# Antibody Fv variants against a STAS/SEC14 domain-containing protein

The target was a STAS/SEC14 domain-containing protein from Oceanicaulis.

Target sequence: MTFTTRLDHAQRLVVFHGKEKLSQEELSQALKLFRDPDFPSDYDILNLFDEDIRVEINHDSIVSHAIERQRTLIEREPGRQLRSAFVAVPPALKALLDLWPLFFPETDGSLLIRFFDTLEEALAWLEREPFDVAALEDFPVQPL

Starting Fv, numbered sequentially along each chain: VH: QVQLQESGPGLVKPSETLSLTCTVSGFSSDHVADHWVRQAPGKGLEWLGVILGGKVTQYNTPFTSRLTISVDTSKNQFSLKLSSVTAADTAVYYCARRGIDGVLHWGQGTLVTVSS VL: EIVLTQSPDFQSVTPKEKVTITCRASQSIRKRLHWYQQKPDQSPKLLIKHASKLESGIPSRFSGSGSGTDFTLTINSLEAEDAATYYCQQNIFMRLTFGQGTKLEIK

In silico complex, binder last:
Amino acid sequence: MTFTTRLDHAQRLVVFHGKEKLSQEELSQALKLFRDPDFPSDYDILNLFDEDIRVEINHDSIVSHAIERQRTLIEREPGRQLRSAFVAVPPALKALLDLWPLFFPETDGSLLIRFFDTLEEALAWLEREPFDVAALEDFPVQPL
Amino acid sequence: QVQLQESGPGLVKPSETLSLTCTVSGFSSDHVADHWVRQAPGKGLEWLGVILGGKVTQYNTPFTSRLTISVDTSKNQFSLKLSSVTAADTAVYYCARRGIDGVLHWGQGTLVTVSS
Amino acid sequence: EIVLTQSPDFQSVTPKEKVTITCRASQSIRKRLHWYQQKPDQSPKLLIKHASKLESGIPSRFSGSGSGTDFTLTINSLEAEDAATYYCQQNIFMRLTFGQGTKLEIK
Repeated sequence: MTFTTRLDHAQRLVVFHGKEKLSQEELSQALKLFRDPDFPSDYDILNLFDEDIRVEINHDSIVSHAIERQRTLIEREPGRQLRSAFVAVPPALKALLDLWPLFFPETDGSLLIRFFDTLEEALAWLEREPFDVAALEDFPVQPL
Repeated sequence: QVQLQESGPGLVKPSETLSLTCTVSGFSSDHVADHWVRQAPGKGLEWLGVILGGKVTQYNTPFTSRLTISVDTSKNQFSLKLSSVTAADTAVYYCARRGIDGVLHWGQGTLVTVSS
Repeated sequence: EIVLTQSPDFQSVTPKEKVTITCRASQSIRKRLHWYQQKPDQSPKLLIKHASKLESGIPSRFSGSGSGTDFTLTINSLEAEDAATYYCQQNIFMRLTFGQGTKLEIK
């Protein structure tokens, strides 16, 4: 399993966790979730990554993904500014994600993006309590 | 305080390459979108292209075969090359930079005339 | 591609009147619309950012409104120095798009 998606309905939080690799396939699967009517459109987002994740995307992949992510926010407006926290992003992936905030300026009112070294810092910024990820509801990713 | 300054020849002969450089002062960052925009005499503003973070380019469709945008991060500069110019390329050329605040900071503009 | 269509193309206006300029986007751009003023031989000057936020140093007679596809620039009590061409501009994706411009002249 290359990434998991879990929901904390009590705290209105989506938890993405990249595990083995990050490729176009994983980016496409995430976009499918944002377009799924059963997936929450107004939850804040926590992005976790395994330290040894293989990065198989480039800057063009990030730009294309950002454009499509903007389209999903127009298609399914959340009705509020969402917070997206990135935790302990590996250096190779961080270099790609540096372009991400250019597509979501703070004054746009769509996404507010922050990077943190630790889960504890991210949860404090998200104003959420600690949780057990394994106990959260799994939102299955459909096979491609 | 961010300032942008265009530089380059004001006169270019037909069929040659128009080359401009934008020098940015006030701060340097890899998290910017660097644009070129032009305005023919008496006409509206025309977007030419962008380079994001010195890495990803996108050009306006009419210019895809003639336009190159590049960056020299060590000098905090970005450049425009437009090949095979004609009189229709006579315009004021502006450089502009956008940060994560979502707004553009414009240069003063430089007139480039394409003439024999 | 997102197309911005301004209206009107040209308007001759008496001082102290209220002026309304519209900009219509071909698809939703949320609030990613900006208004510029351009006087002859000058670079564009930002007036309104993100549809409705007045840029620092711009007189309060300028205001903007709208979201999605329909946007309005309003100039309350027009002054002679407001004679200029006005452009709307969007940057929701990577590309910039400008409206065709609205030229205001003072009678």

All structures and binding effects described here, however plausible, are computed predictions rather than measurements.

## Contacts near target T107, E77 and D98

In round 1, light-chain K53R had a predicted affinity similar to that of the starting design, which remained the current lead. Lysine and arginine both only grazed target T107. Light-chain R30 gained a salt bridge with target D108, without evident benefit.

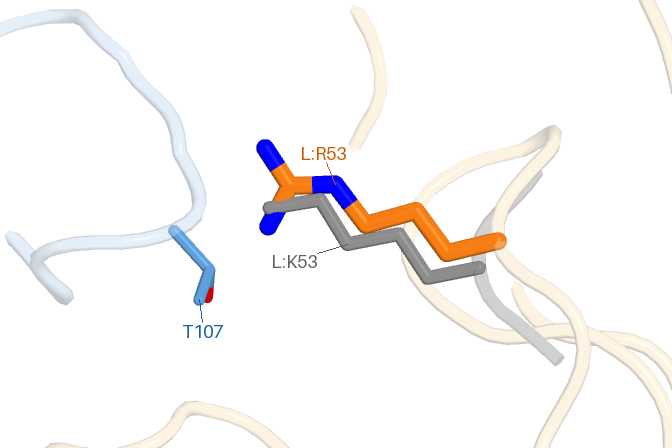
Light-chain K53R near target T107, with the old side chain in gray, the new one in orange and the target in blue. The close-ups each come from a single predicted structure, whose polar contacts are dashed; the text goes by what most predictions agree on, which may be fewer bonds.

In round 2, light-chain R30N was predicted to bind about as well as the current lead and was not kept. Arginine had packed against target I74 and S110 and formed a salt bridge with E77, whereas the shorter, neutral asparagine scarcely reached I74 and E77. Light-chain R32 also lost its packing with target P105, so these contacts appeared dispensable.

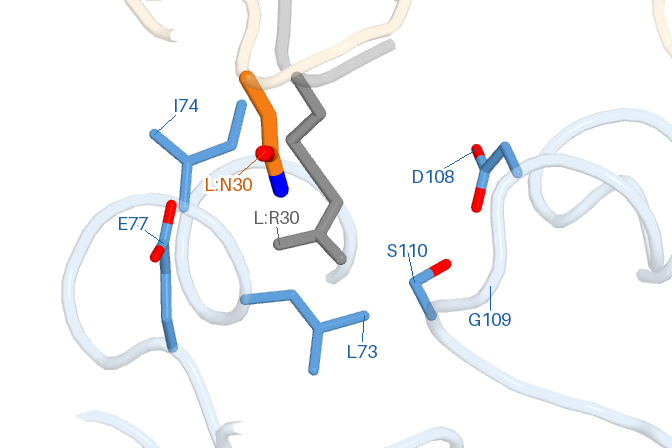
Light-chain R30N with target I74, E77, D108 and S110.

The heavy-chain H31W variant of round 3 was modelled to be about as good a binder as the current lead, which stayed in place. Tryptophan preserved histidine's packing with target D98 and the hydrogen bond to its backbone, and also reached target L102. Heavy-chain L52 lost its packing with target F103, possibly offsetting that gain.

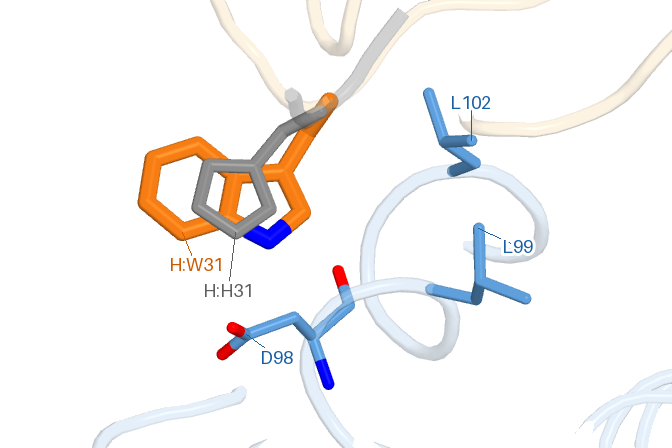
Heavy-chain H31W with target D98, L99 and L102.

## CDR-L1 beside target I74 and D108

Round 4 tested light-chain R32L, which was predicted to bind more tightly and became the current lead. Arginine had formed a salt bridge with target D108, packed against P105 and D108, and hydrogen-bonded to the F103 backbone. Leucine retained only the packing with D108. Light-chain R30 also lost its salt bridge with target E77, and a backbone hydrogen bond to target Q70 shifted from light-chain I92 to F93. These contacts did not explain the gain, although arginine's polar bonds may not have repaid the cost of desolvating and ordering it.

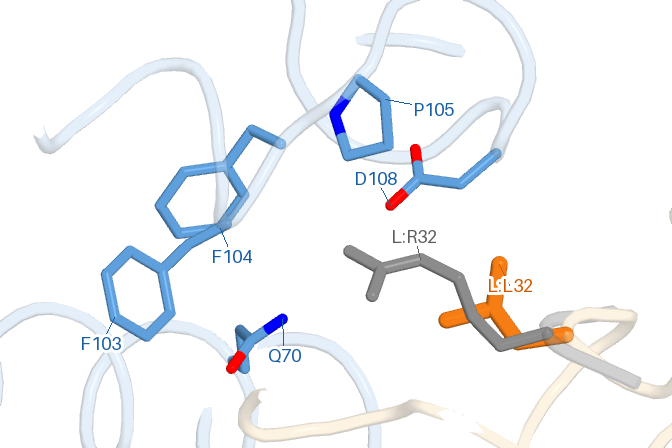
Light-chain R32L with target Q70, F103, P105 and D108.

In round 5, light-chain S28Q had no net effect on computed binding and was set aside. Serine had lightly touched target I74 and E77, while the longer glutamine rested against I74. The backbone hydrogen bond to target Q70 returned to light-chain I92.

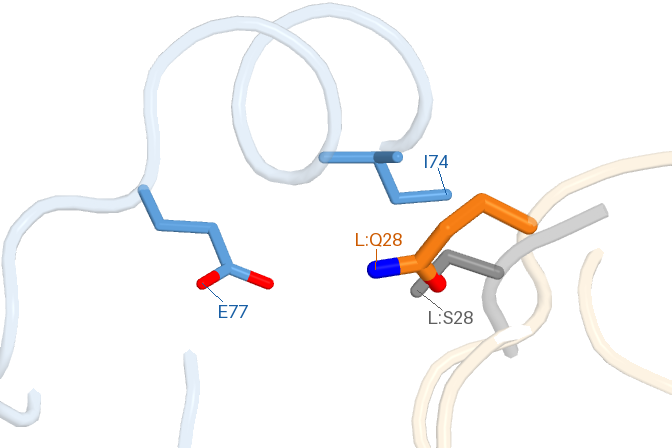
Light-chain S28Q with target I74 and E77.

In round 6, light-chain L32S gave a predicted affinity close to that of the current lead, which kept its leucine. Serine made only marginal contact with target D108, where leucine had packed. This suggested that the gain in round 4 owed more to removing arginine than to adding a hydrophobic side chain.

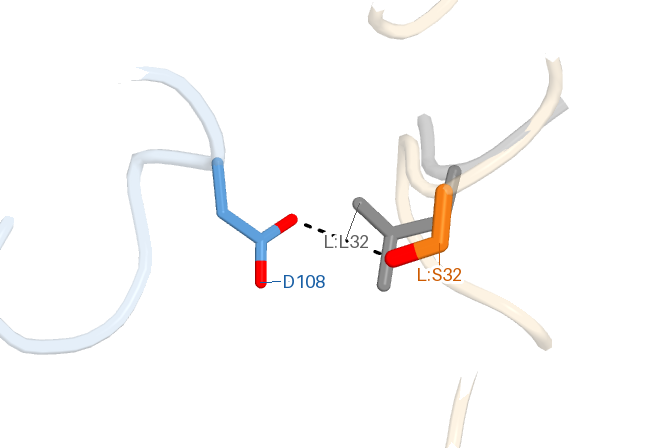
Light-chain L32S with target D108.

Relative to the current lead, light-chain S28I in round 7 was expected to bind much the same and was not adopted. Isoleucine replaced serine's glancing contacts with packing against target I74, while light-chain F93 lost its backbone hydrogen bond to target Q70. Reaching I74 from this position thus brought no evident advantage with either a polar or a nonpolar side chain.

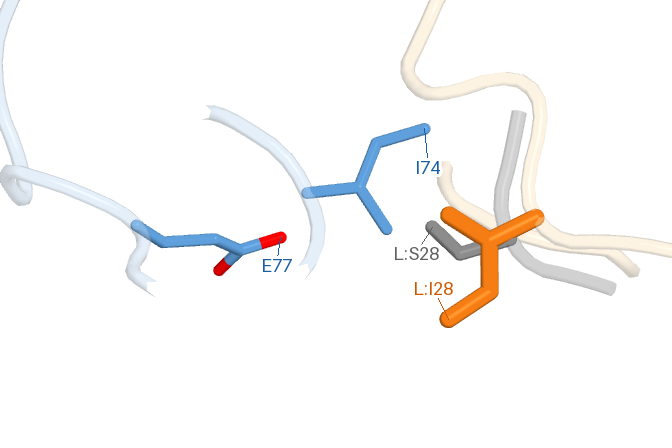
Light-chain S28I with target I74 and E77.

## Loops facing the target's H59–I74 and D98–P105 segments

Round 8 combined heavy-chain A33S/I100W with light-chain L32K, giving a far worse predicted binder than the current lead, and none of the changes was kept. Heavy-chain A33 and I100 had both lightly touched target L102, with I100 also brushing target P101, P105 and E106, and light-chain L32 had packed against target D108. The variant could not be placed reliably on the target. Tryptophan's bulk or the restored positive charge might have interfered, but no change was tested alone.

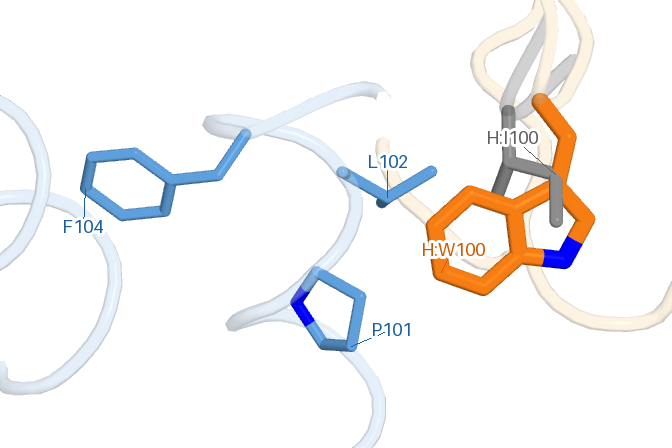
Heavy-chain I100W with target P101, L102 and F104.

Round 9 tested light-chain F93H in CDR-L3, which was predicted to bind more loosely than the current lead and was dropped. Phenylalanine had lain across target I67, Q70, R71 and I74, whereas histidine packed only against I67. The smaller, more polar ring probably covered this helical face less well, since the isoleucines and the aliphatic stems of Q70 and R71 offer a largely nonpolar surface.

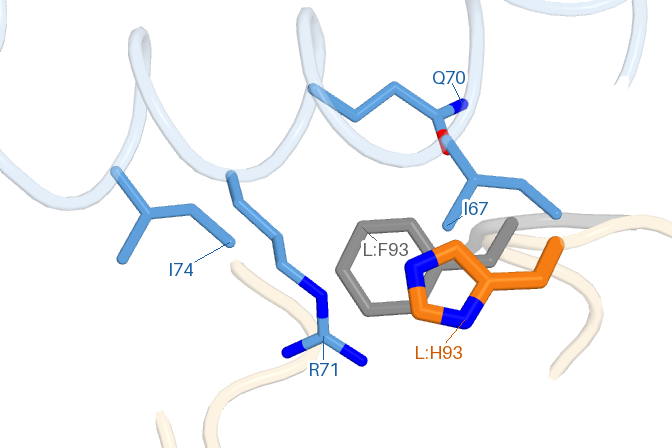
Light-chain F93H with target I67, Q70, R71 and I74.

In round 10, heavy-chain K55D left computed binding essentially unchanged and was not carried forward. Aspartate preserved lysine's packing with target H59 and added a hydrogen bond to it. Heavy-chain V56 gained packing with target D60, while heavy-chain D101 lost a backbone hydrogen bond to target T107. This CDR-H2 position appeared to tolerate either charge.

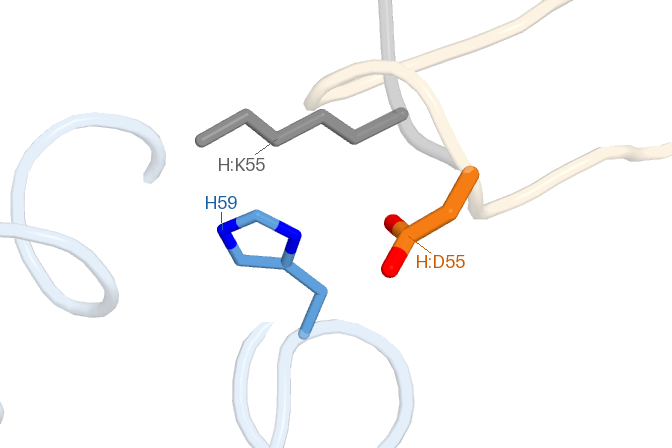
Heavy-chain K55D with target H59.

In round 11, heavy-chain V56I with light-chain L32G/F93W had a far lower predicted affinity than the current lead and was discarded. Heavy-chain I56 kept valine's contact with target V63 but exchanged target H59 for L99. Light-chain G32 hardly reached target D108, and light-chain W93 packed against target I67 and Q70 but no longer R71 or I74. Packing was also lost between light-chain R30 and target I74, and between light-chain M94 and target L102. Poorer coverage of the helix may have contributed, though the changes could not be separated.

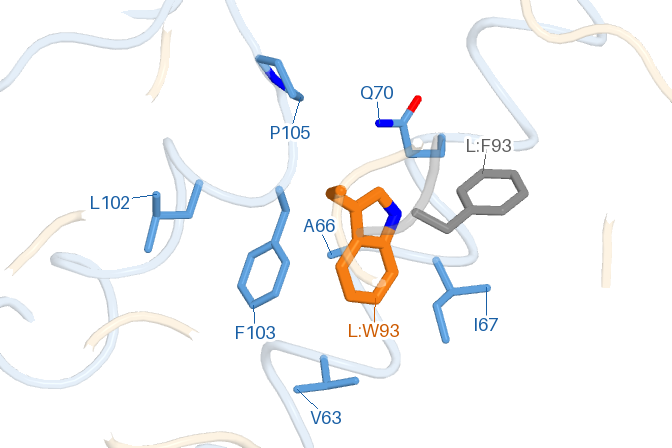
Light-chain F93W with target V63, I67, Q70 and F103, showing the old binder laid onto the new pose.

In round 12, heavy-chain G53Y/G102R with light-chain F93I was predicted to bind far worse than the current lead, which was retained. Heavy-chain G53 and G102 had only skimmed target L99 and P105, respectively. No dependable model of the complex emerged, leaving the cause uncertain. Replacing glycines with large side chains can crowd or strain loops, and isoleucine lacks the flat ring that had covered the target helix.

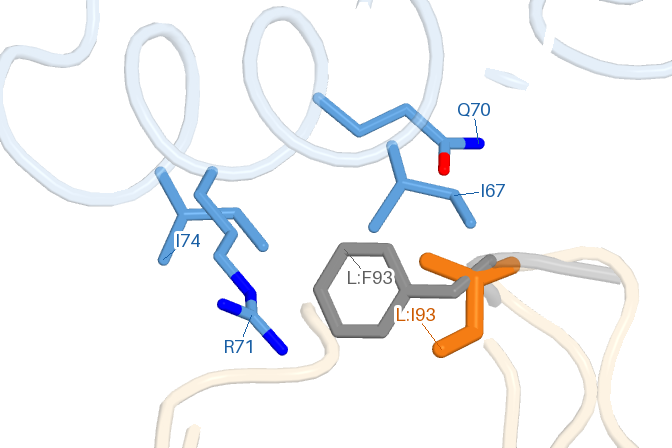
Light-chain F93I with target I67, Q70, R71 and I74.

The light-chain F93Q variant of round 13 was modelled as a worse binder than the current lead and was not kept. Like histidine, glutamine packed against target I67 but gave up Q70, R71 and I74, supporting the inference that this surface suits a broad, nonpolar ring. In both variants, light-chain I92 gained a backbone hydrogen bond to target Q70, which evidently did not compensate.

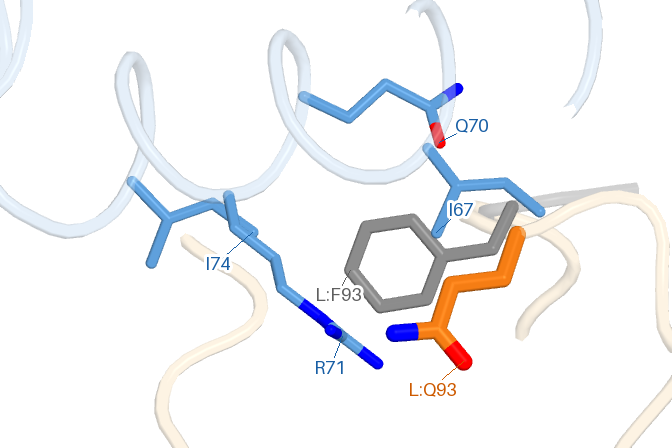
Light-chain F93Q with target I67, Q70, R71 and I74.

## CDR-L2 and the heavy-chain loops around target L102–T107

Round 14 tested light-chain H50L, which was nearly indistinguishable from the current lead in predicted binding and was not adopted. Leucine maintained packing with target T107 but could not supply histidine's hydrogen bond, while light-chain R30 gained packing with target E77. The bond to T107 therefore seemed inessential.

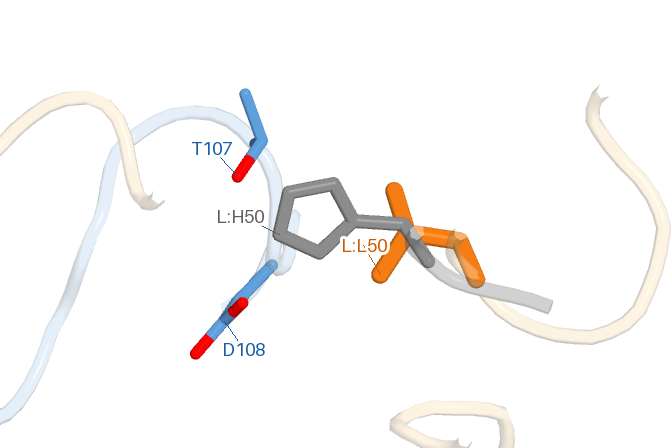
Light-chain H50L with target T107 and D108.

In round 15, heavy-chain H31K/L52I/G102N enhanced computed binding, and the variant became the current lead. Heavy-chain K31 lost histidine's hydrogen bond to the target D98 backbone and only brushed target D98 and L102. Heavy-chain I52 packed against target F103 but no longer V63, and heavy-chain N102 made no consistent contact where glycine had grazed target P105.

Elsewhere, heavy-chain V56 and I100 gained packing with target D60 and L102, respectively, while heavy-chain D101 and light-chain H50 lost hydrogen bonds to target T107. The direct contacts did not account for the improvement. The loops may have settled more favorably, but no single change could be credited.

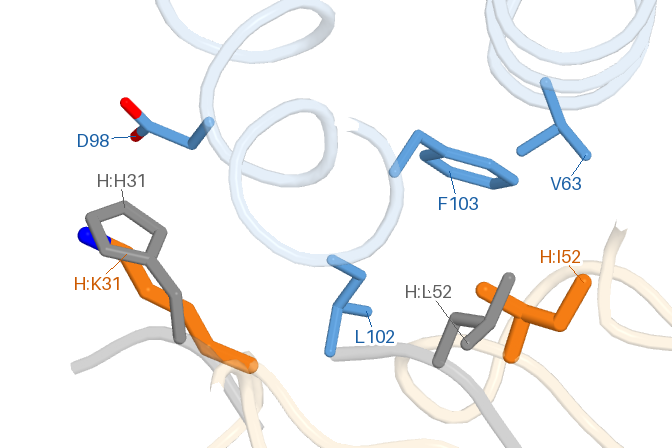
Heavy-chain H31K/L52I with target V63, D98, L102 and F103.

In round 16, heavy-chain R98Q had a higher predicted affinity than the current lead and replaced it. At this CDR-H3 position, both arginine and glutamine hydrogen-bonded to the backbone of target L102. Heavy-chain K31 and light-chain I92 gained packing with target D98 and I74, respectively, and light-chain H50 regained its bond to target T107. Heavy-chain I100 lost packing with target L102, and light-chain I92 lost its backbone bond to target Q70. A neutral amide plausibly satisfied the target backbone at a lower desolvation cost than a charged group.

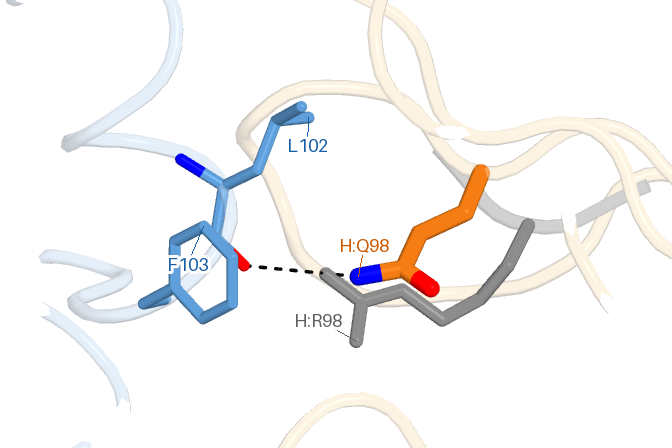
Heavy-chain R98Q with target L102 and F103.

## The interface as a whole

The best design carried light-chain R32L and heavy-chain H31K/L52I/R98Q/G102N, and was predicted to bind far better than the start. In its confidently modelled complex, heavy-chain I52 packed against both target V63 and F103. Heavy-chain N102 now hydrogen-bonded to the target L102 backbone and rested against target P105.

Final Fv: VH: QVQLQESGPGLVKPSETLSLTCTVSGFSSDKVADHWVRQAPGKGLEWLGVIIGGKVTQYNTPFTSRLTISVDTSKNQFSLKLSSVTAADTAVYYCARQGIDNVLHWGQGTLVTVSS VL: EIVLTQSPDFQSVTPKEKVTITCRASQSIRKLLHWYQQKPDQSPKLLIKHASKLESGIPSRFSGSGSGTDFTLTINSLEAEDAATYYCQQNIFMRLTFGQGTKLEIK

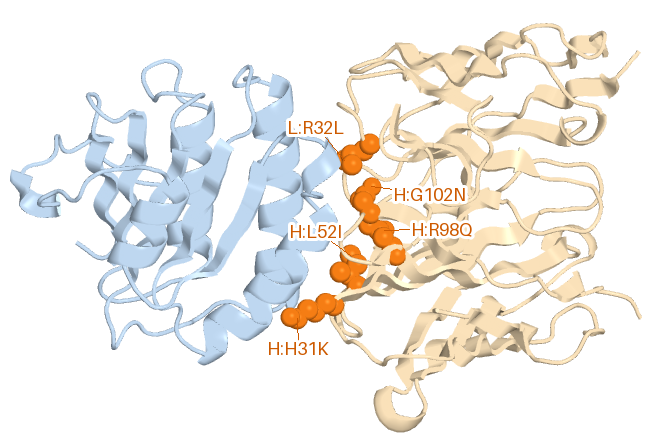
The whole final complex, with the target in pale blue, the binder in pale orange and the side chains that differ from the start as orange spheres.

The predictions favored phenylalanine at light-chain 93, spanning target I67, Q70, R71 and I74. The favored design also placed nonpolar heavy-chain I52, V56 and I100 and light-chain M94 against target V63 and P101–F103, although their individual contributions were not isolated. Near the target's L102–D108 segment, neutral side chains were preferred to arginine at two positions: hydrogen-bonding glutamine at heavy-chain 98, and leucine or serine at light-chain 32. Heavy-chain H31K/L52I/G102N was supported only as a set. Light-chain 28, 30, 50 and 53 and heavy-chain 55 tolerated the changes tried, so an added hydrogen bond or salt bridge was by itself a poor guide to predicted affinity.

The predictions disfavored polar replacements for light-chain F93. They strongly disfavored the combinations containing heavy-chain I100W, heavy-chain G53Y/G102R or light-chain F93W, which argued for caution with added bulk without showing which change was responsible.